# Designing an antibody Fv against a cupin type-2 domain-containing protein

The target is a cupin type-2 domain-containing protein: MNGYTTNIEEDTLENEDYRRVLYTGEHTQLVLMTLPPGEEIGLETHDEHDQFIRVEEGSAQVVLDKEEVSLGDDDIVIIPAGVEHNVTNTADETDLKLYTLYSPPEHPDGTVHETKQDEDH

The starting Fv, numbered sequentially along each chain: VH: EVQLVESGGGLVQPGRSLRLSCAASGFTFSTKSMHWVRQAPGKGLEWVSGISPAGDYTDYADSVKGRFTISRDNAKNSLYLQMNSLRAEDTALYYCAKETPLKVGTGSAFDYWGQGTLVTVSS VL: DIQMTQSPSSLSASVGDRVTITCRASQSIKSKLNWFQHKPGKAPKLLIYGASSLASGVPSRFSGSGSGTDFTLTISSLQPEDFATYYCQQGLLFLLKTFGQGTKLEIK

Predicted structure:
Amino acid sequence: MNGYTTNIEEDTLENEDYRRVLYTGEHTQLVLMTLPPGEEIGLETHDEHDQFIRVEEGSAQVVLDKEEVSLGDDDIVIIPAGVEHNVTNTADETDLKLYTLYSPPEHPDGTVHETKQDEDH
Amino acid sequence: EVQLVESGGGLVQPGRSLRLSCAASGFTFSTKSMHWVRQAPGKGLEWVSGISPAGDYTDYADSVKGRFTISRDNAKNSLYLQMNSLRAEDTALYYCAKETPLKVGTGSAFDYWGQGTLVTVSS
Amino acid sequence: DIQMTQSPSSLSASVGDRVTITCRASQSIKSKLNWFQHKPGKAPKLLIYGASSLASGVPSRFSGSGSGTDFTLTISSLQPEDFATYYCQQGLLFLLKTFGQGTKLEIK
Repeated sequence: MNGYTTNIEEDTLENEDYRRVLYTGEHTQLVLMTLPPGEEIGLETHDEHDQFIRVEEGSAQVVLDKEEVSLGDDDIVIIPAGVEHNVTNTADETDLKLYTLYSPPEHPDGTVHETKQDEDH
Repeated sequence: EVQLVESGGGLVQPGRSLRLSCAASGFTFSTKSMHWVRQAPGKGLEWVSGISPAGDYTDYADSVKGRFTISRDNAKNSLYLQMNSLRAEDTALYYCAKETPLKVGTGSAFDYWGQGTLVTVSS
Repeated sequence: DIQMTQSPSSLSASVGDRVTITCRASQSIKSKLNWFQHKPGKAPKLLIYGASSLASGVPSRFSGSGSGTDFTLTISSLQPEDFATYYCQQGLLFLLKTFGQGTKLEIK
């Protein structure tokens, strides 16, 4: 069978990279992220992608078009295309462990950024 | 124990400048949004400005926009408010406040405040 | 921007009374409303967050309710230490945290 299976809880909790693409399909991309305390993704808009985010462990402040929401363990947000957003780890000492789905794919397949600064290639 | 200690207030003439400071301790300062809130004599609380944990994003009340600049130094656990072109209506007790995330769906709140520092703008 | 309007601006009440204070937002803030107590010479104190959740150490005689645009703070049996000014605040917007104008609660 040509599909992808994993234990997403284990993969997300074990991930130490800021961003790690796990799977890239034609219409869906699975990405792991770990944000250390105070780290953020940064305000951005994906005009052509919906994004699902699930927090596996930690605390996140999510901004959606100027509105603010707090997420903890097992909480999700779905960010429609065109919505400006940010994700920040507001915890004192705990890493934020999350996984996200982009629909369609956003990042090159196989992308790994050990830190946020590595985004600049 | 969370502590926020404001300083830098005083008497100043209109058109002049002051810089307020807030020294923070007892929590991880660099992961929290921080705010300035003021209360003019006989008036209510007015939100003045806020700054994100890394300092990348700031916002201001319309009444101070263009005159006040919020900043932070995470290495020194300090929050600042640079107040330029001061006016009589800026006379107030200025509070430093700490934002914390709460439960899902509740939004953010100010869970700790300092004692305030008094700014008097008078000729 | 979101305007927060409290009612009444002031009221007088006696120890033991049940007191209600209302707050109206100019647009929906869902359940993201905070209530603060402020006494002269002291820092403001968080009472209620998320419309109805009691902050740590706040007596159970305080309660909050509402969602959308209309919110209420209730003190079920007023105590001497409850005479203060009460403020609502919207917690919906990133960074921008608007307060209501305040409700002064005085002893009768």

All structures and binding outcomes here are computer predictions, not measurements.

(1) The first design has glycine in place of heavy-chain Ser108, which hydrogen-bonds to target Glu68, and phenylalanine in place of light-chain Leu93, which rests against target Lys66. Computed binding falls sharply from the start. The complex cannot be modelled reliably; losing the serine hydroxyl may matter, but the mutations are not separated.

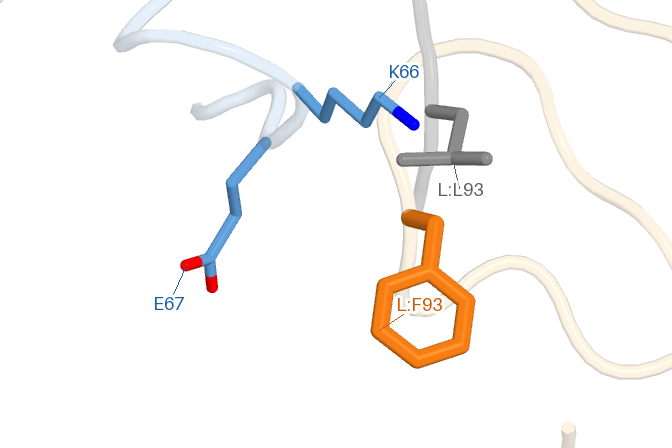
Phenylalanine (orange) in place of light-chain Leu93 (gray), with target Lys66 and Glu67 (blue). The close-ups each come from a single predicted structure, whose polar contacts are dashed; the text follows the consensus of the predictions, so the two can differ.

(2) Arginine goes in place of light-chain Lys32, which hydrogen-bonds to the backbone of target Glu68. This is predicted to improve binding over the start and is kept. Arginine preserves a positive charge beside an acidic stretch, but it only grazes target Glu68 and Val69, so the contacts do not explain the gain.

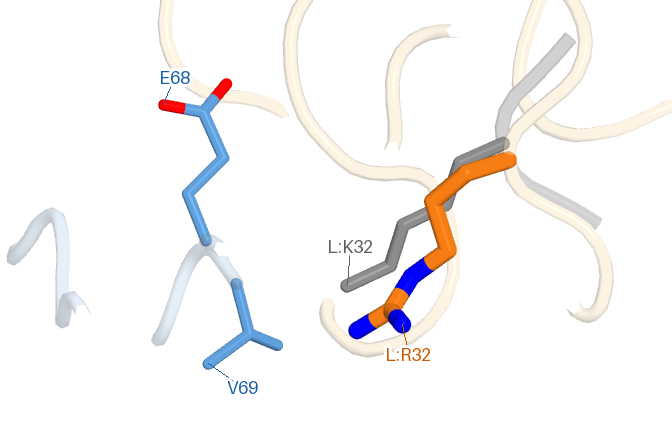
Arginine in place of light-chain Lys32, with target Glu68 and Val69.

(3) Glycine stands in place of light-chain Leu93, which now just brushes target Lys66, Glu67 and Glu68. The design ranks far worse than the best design so far. No dependable structure emerges, but glycine may loosen a loop whose neighbouring residues hydrogen-bond to the target backbone.

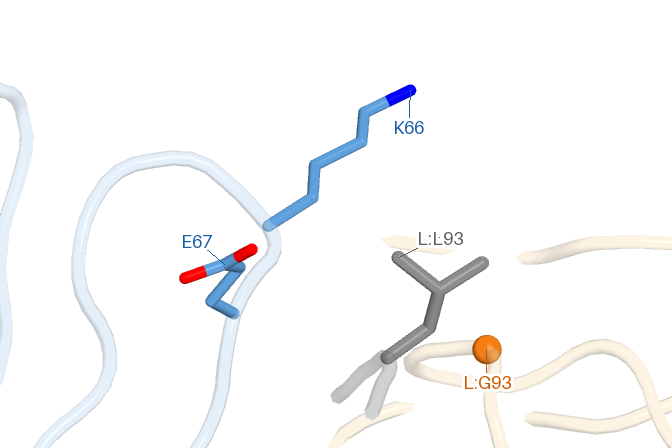
Glycine in place of light-chain Leu93, with target Lys66 and Glu67.

(4) The heavy chain takes serine in place of Thr31 and histidine in place of Ser33. Thr31 lies against target Pro37, Gly38, Thr90 and Ala91, hydrogen-bonding to the Ala91 backbone, while Ser33 skims target Gln61. The pair comes out far behind in the prediction. Its placement is uncertain; the bulkier histidine may crowd the interface, though it is not tested alone.

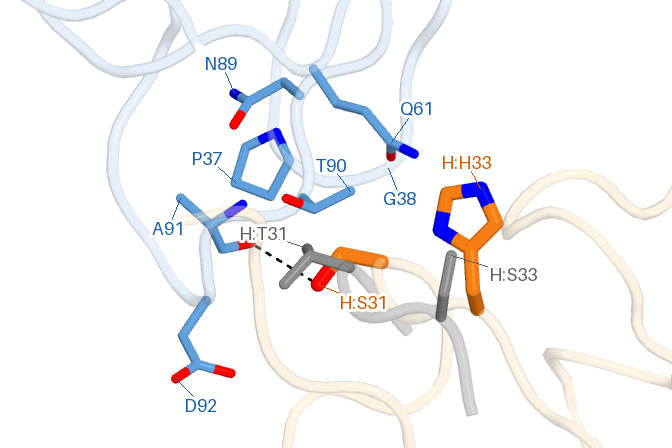
Serine and histidine in place of heavy-chain Thr31 and Ser33, with target Pro37, Gln61 and Thr90.

(5) The heavy chain receives valine in place of Pro53, tyrosine in place of Asp56 and valine in place of Pro101. The old residues respectively graze target Thr88, sit near the like-charged target Glu40 and rest on target Thr90. Computed binding goes up, and all three are carried forward. Val53 settles against target Thr88, Val101 meets target Ser70, and Tyr56 lightly touches target Glu40. Heavy-chain Gly105 gains a backbone hydrogen bond to target Ser70, while heavy-chain Thr28 and Thr31 lose their bonds to the target backbone. Reduced repulsion and closer packing plausibly both contribute.

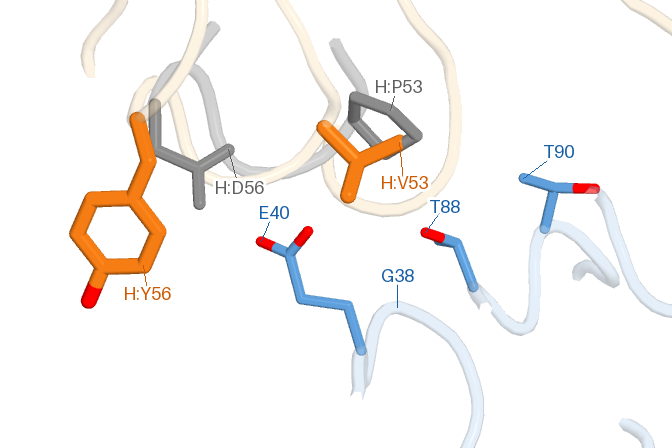
Valine and tyrosine in place of heavy-chain Pro53 and Asp56, with target Glu40 and Thr88.

(6) Phenylalanine goes in place of heavy-chain Val104, which leans on target Leu71. Predicted binding is about level, and valine stays. The ring reaches target Ser59, Ser70, Leu71 and Gly72, but light-chain Phe94 loses its packing against target Glu68, perhaps offsetting the wider contact.

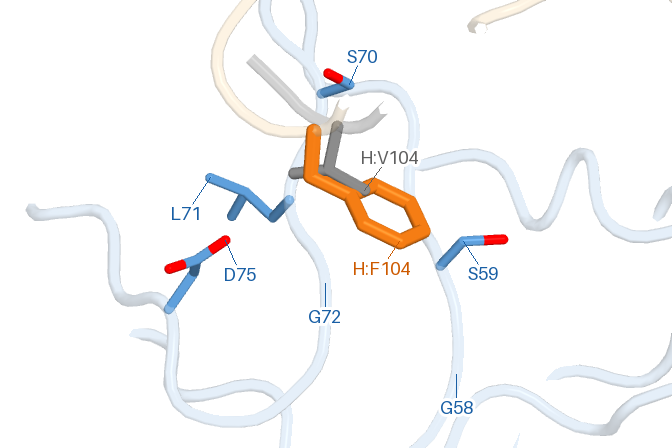
Phenylalanine in place of heavy-chain Val104, with target Ser59, Ser70, Leu71 and Gly72.

(7) This design has aspartate in place of heavy-chain Thr31, which lies between the target's Pro37 and Thr90 loops, and threonine in place of heavy-chain Ser108, the hydrogen-bond partner of target Glu68. Together they are predicted to weaken binding greatly. With no trustworthy model, repulsion from target Asp92 and crowding by threonine's methyl group are only possibilities.

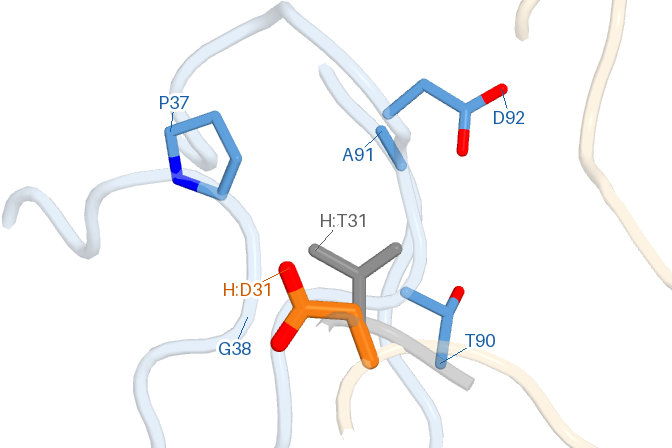
Aspartate in place of heavy-chain Thr31, with target Pro37, Thr90 and Asp92.

(8) Tyrosine stands in place of heavy-chain Thr31, against those same loops, and glycine in place of heavy-chain Glu99, which hydrogen-bonds to target Gln61 but lies near the acidic target Glu68. Computed binding drops steeply. The binding geometry is unresolved; an oversized ring or the lost hydrogen bond may outweigh any relief of repulsion.

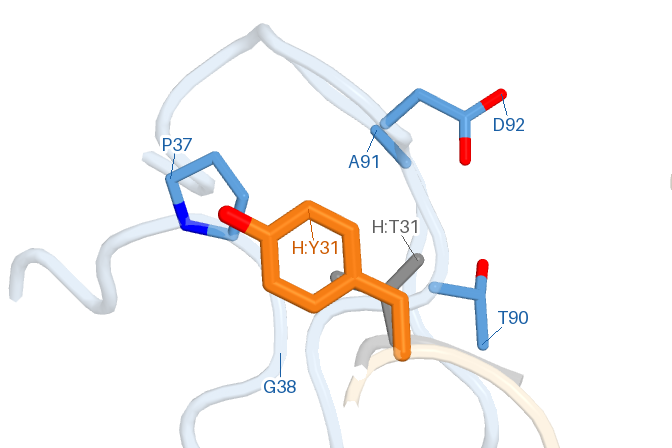
Tyrosine in place of heavy-chain Thr31, with target Pro37, Gly38, Thr90 and Ala91.

(9) Histidine goes in place of heavy-chain Thr28, which contacts target Asp92. The design ranks about the same and is not adopted. Histidine spans target Asp92 and Glu93, and heavy-chain Thr31 gains a hydrogen bond to that aspartate. Such polar contacts may barely repay the cost of displacing water.

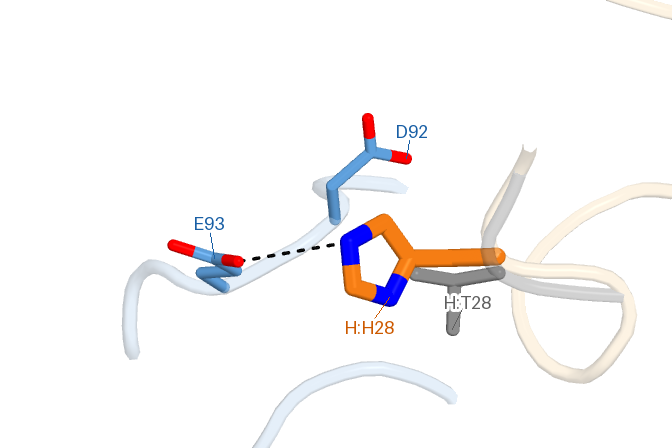
Histidine in place of heavy-chain Thr28, with target Asp92 and Glu93.

(10) The light chain takes valine in place of Leu92 and proline in place of Phe94. Leu92 lies against target Glu67, and Phe94 against target Val63 and Glu68; their backbones hydrogen-bond to those of target Glu68 and Lys66, respectively. The mutations are predicted to impair binding severely. No convincing complex results. Proline lacks an amide hydrogen and restricts the backbone, so it could disrupt this pairing, although valine may contribute.

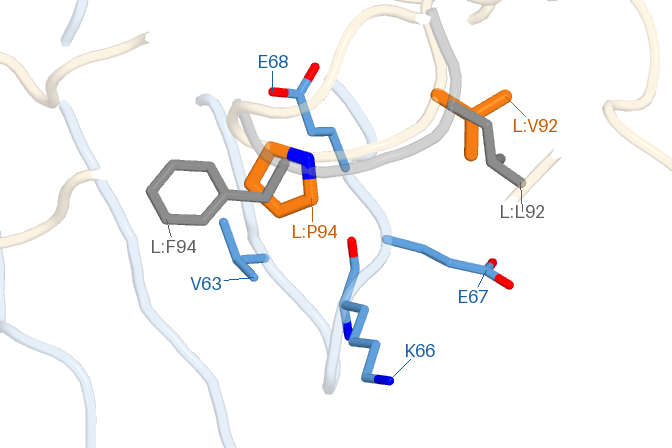
Valine and proline in place of light-chain Leu92 and Phe94, overlaid on the earlier pose, with target Val63, Lys66, Glu67 and Glu68.

(11) Asparagine stands in place of both heavy-chain Thr31, which meets the target's Pro37 and Thr90 loops, and light-chain Leu93, which skims target Lys66 to Glu68. This design ranks far worse. It cannot be placed with confidence, and a polar amide may be a poor fit at either site.

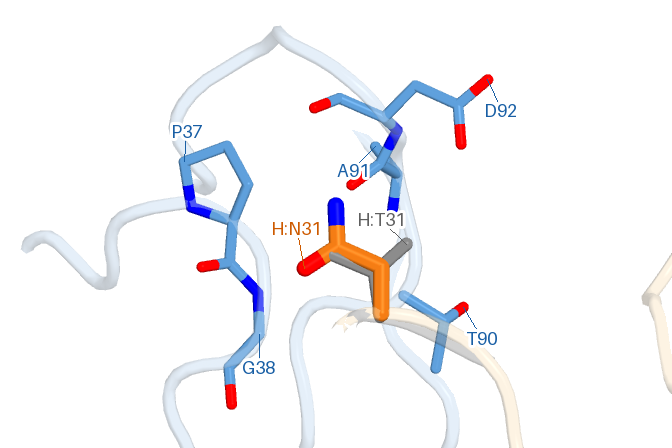
Asparagine in place of heavy-chain Thr31, overlaid on the earlier pose, with target Pro37 and Thr90.

(12) At the same two sites, serine goes in place of heavy-chain Thr31 and phenylalanine in place of light-chain Leu93. The design comes out ahead in the prediction, and both are retained. Ser31 fits against target Pro37 and Thr90 and restores the hydrogen bond to the target Ala91 backbone. Heavy-chain Thr28 now hydrogen-bonds to target Asp92, and light-chain Phe93 lies against target Glu67. The smaller serine may let its loop seat better. Since both mutations appear in designs 1 or 4, those losses more likely reflect heavy-chain Gly108 and His33, though the background has also changed.

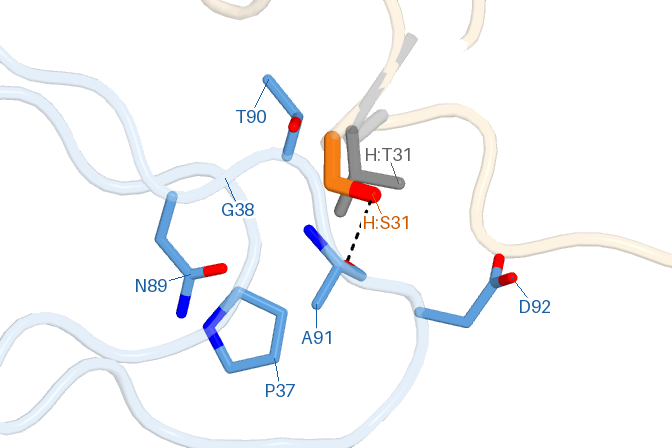
Serine in place of heavy-chain Thr31, with target Pro37, Thr90, Ala91 and Asp92.

(13) The light chain receives asparagine in place of Arg32, serine in place of Gly91 and glycine in place of Lys97. All face target Glu68: Arg32 now hydrogen-bonds to its backbone, Gly91 brushes it and Lys97 forms a salt bridge. Computed binding hardly moves, and the mutations are dropped. Asn32 and Gly97 make no lasting contact and Ser91 only a faint one, suggesting that the two positive charges are dispensable here.

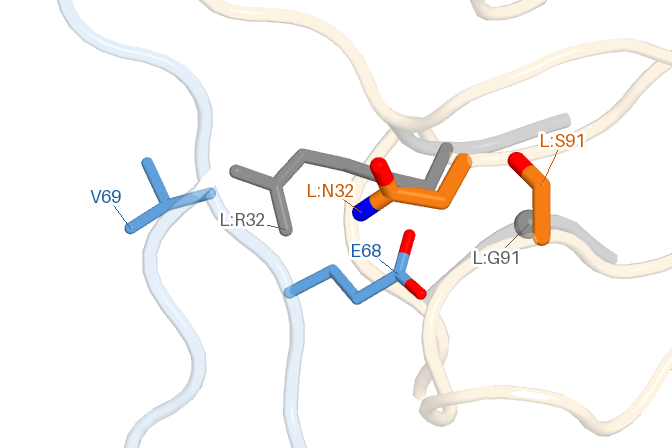
Asparagine and serine in place of light-chain Arg32 and Gly91, with target Glu68 and Val69.

(14) Isoleucine goes in place of light-chain Phe94, which covers target Val63, Lys66 and Glu68 and pairs with the Lys66 backbone. Computed binding goes down sharply. There is no reliable structure to inspect, but hydrophobicity alone seems insufficient; the site may need a flat ring.

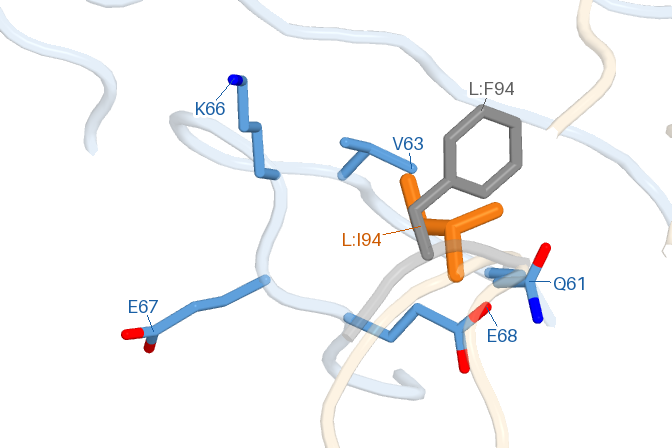
Isoleucine in place of light-chain Phe94, overlaid on the earlier pose, with target Val63, Lys66 and Glu68.

(15) This design has glutamine in place of heavy-chain Ser108, asparagine in place of light-chain Arg32 and histidine in place of light-chain Phe94. Ser108 and Arg32 hydrogen-bond to target Glu68, and Phe94 covers the patch around target Val63. The ranking is essentially unchanged, so the best design so far stands. His94 keeps the contact with target Val63 and the backbone pairing, consistent with a preference for rings. Gln108 hydrogen-bonds to target Thr90 and, through its backbone, target Glu68. New backbone bonds to target Ser70 also appear, but heavy-chain Glu99 loses its bond to target Gln61, so gains and losses may cancel.

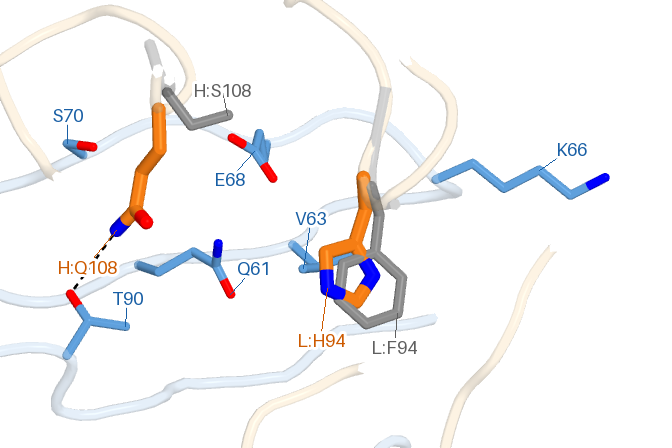
Histidine and glutamine in place of light-chain Phe94 and heavy-chain Ser108, with target Val63, Glu68 and Thr90.

Design 12 is the best overall, with predicted binding far better than the start. It carries heavy-chain Ser31, Val53, Tyr56 and Val101 and light-chain Arg32 and Phe93: VH: EVQLVESGGGLVQPGRSLRLSCAASGFTFSSKSMHWVRQAPGKGLEWVSGISVAGYYTDYADSVKGRFTISRDNAKNSLYLQMNSLRAEDTALYYCAKETVLKVGTGSAFDYWGQGTLVTVSS VL: DIQMTQSPSSLSASVGDRVTITCRASQSIKSRLNWFQHKPGKAPKLLIYGASSLASGVPSRFSGSGSGTDFTLTISSLQPEDFATYYCQQGLFFLLKTFGQGTKLEIK

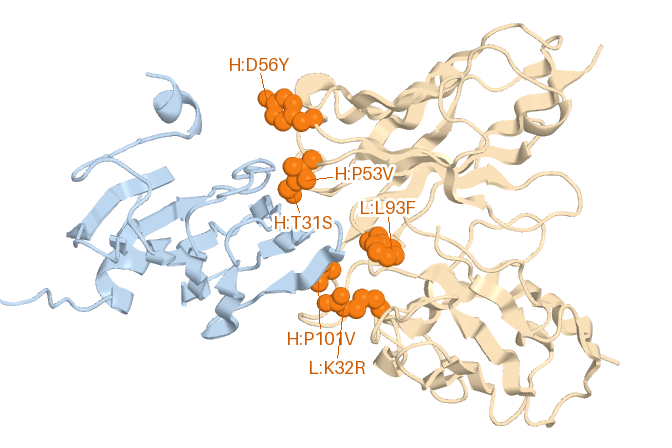
The final complex, with the target pale blue, the binder pale orange and side chains that differ from the start as orange spheres.

The predictions favor a light-chain loop whose positions 92 and 94 pair with the backbone of target Glu68 and Lys66, with a large hydrophobic residue at 93 and a ring at 94 over target Val63. On the heavy chain, they favor a small hydroxyl side chain at 31, with Thr28 and Lys32 engaging target Asp92, and a residue at 108 that hydrogen-bonds to target Glu68. Valines at heavy-chain 53 and 101 and an uncharged residue at 56 are favored as a group. Larger side chains at heavy-chain 28 or 104 bring no clear gain. The predictions argue against glycine at light-chain 93 and isoleucine at 94. Evidence from combined mutations also cautions against proline at light-chain 94, bulky or acidic residues at heavy-chain 31, histidine at heavy-chain 33 and glycine at heavy-chain 108.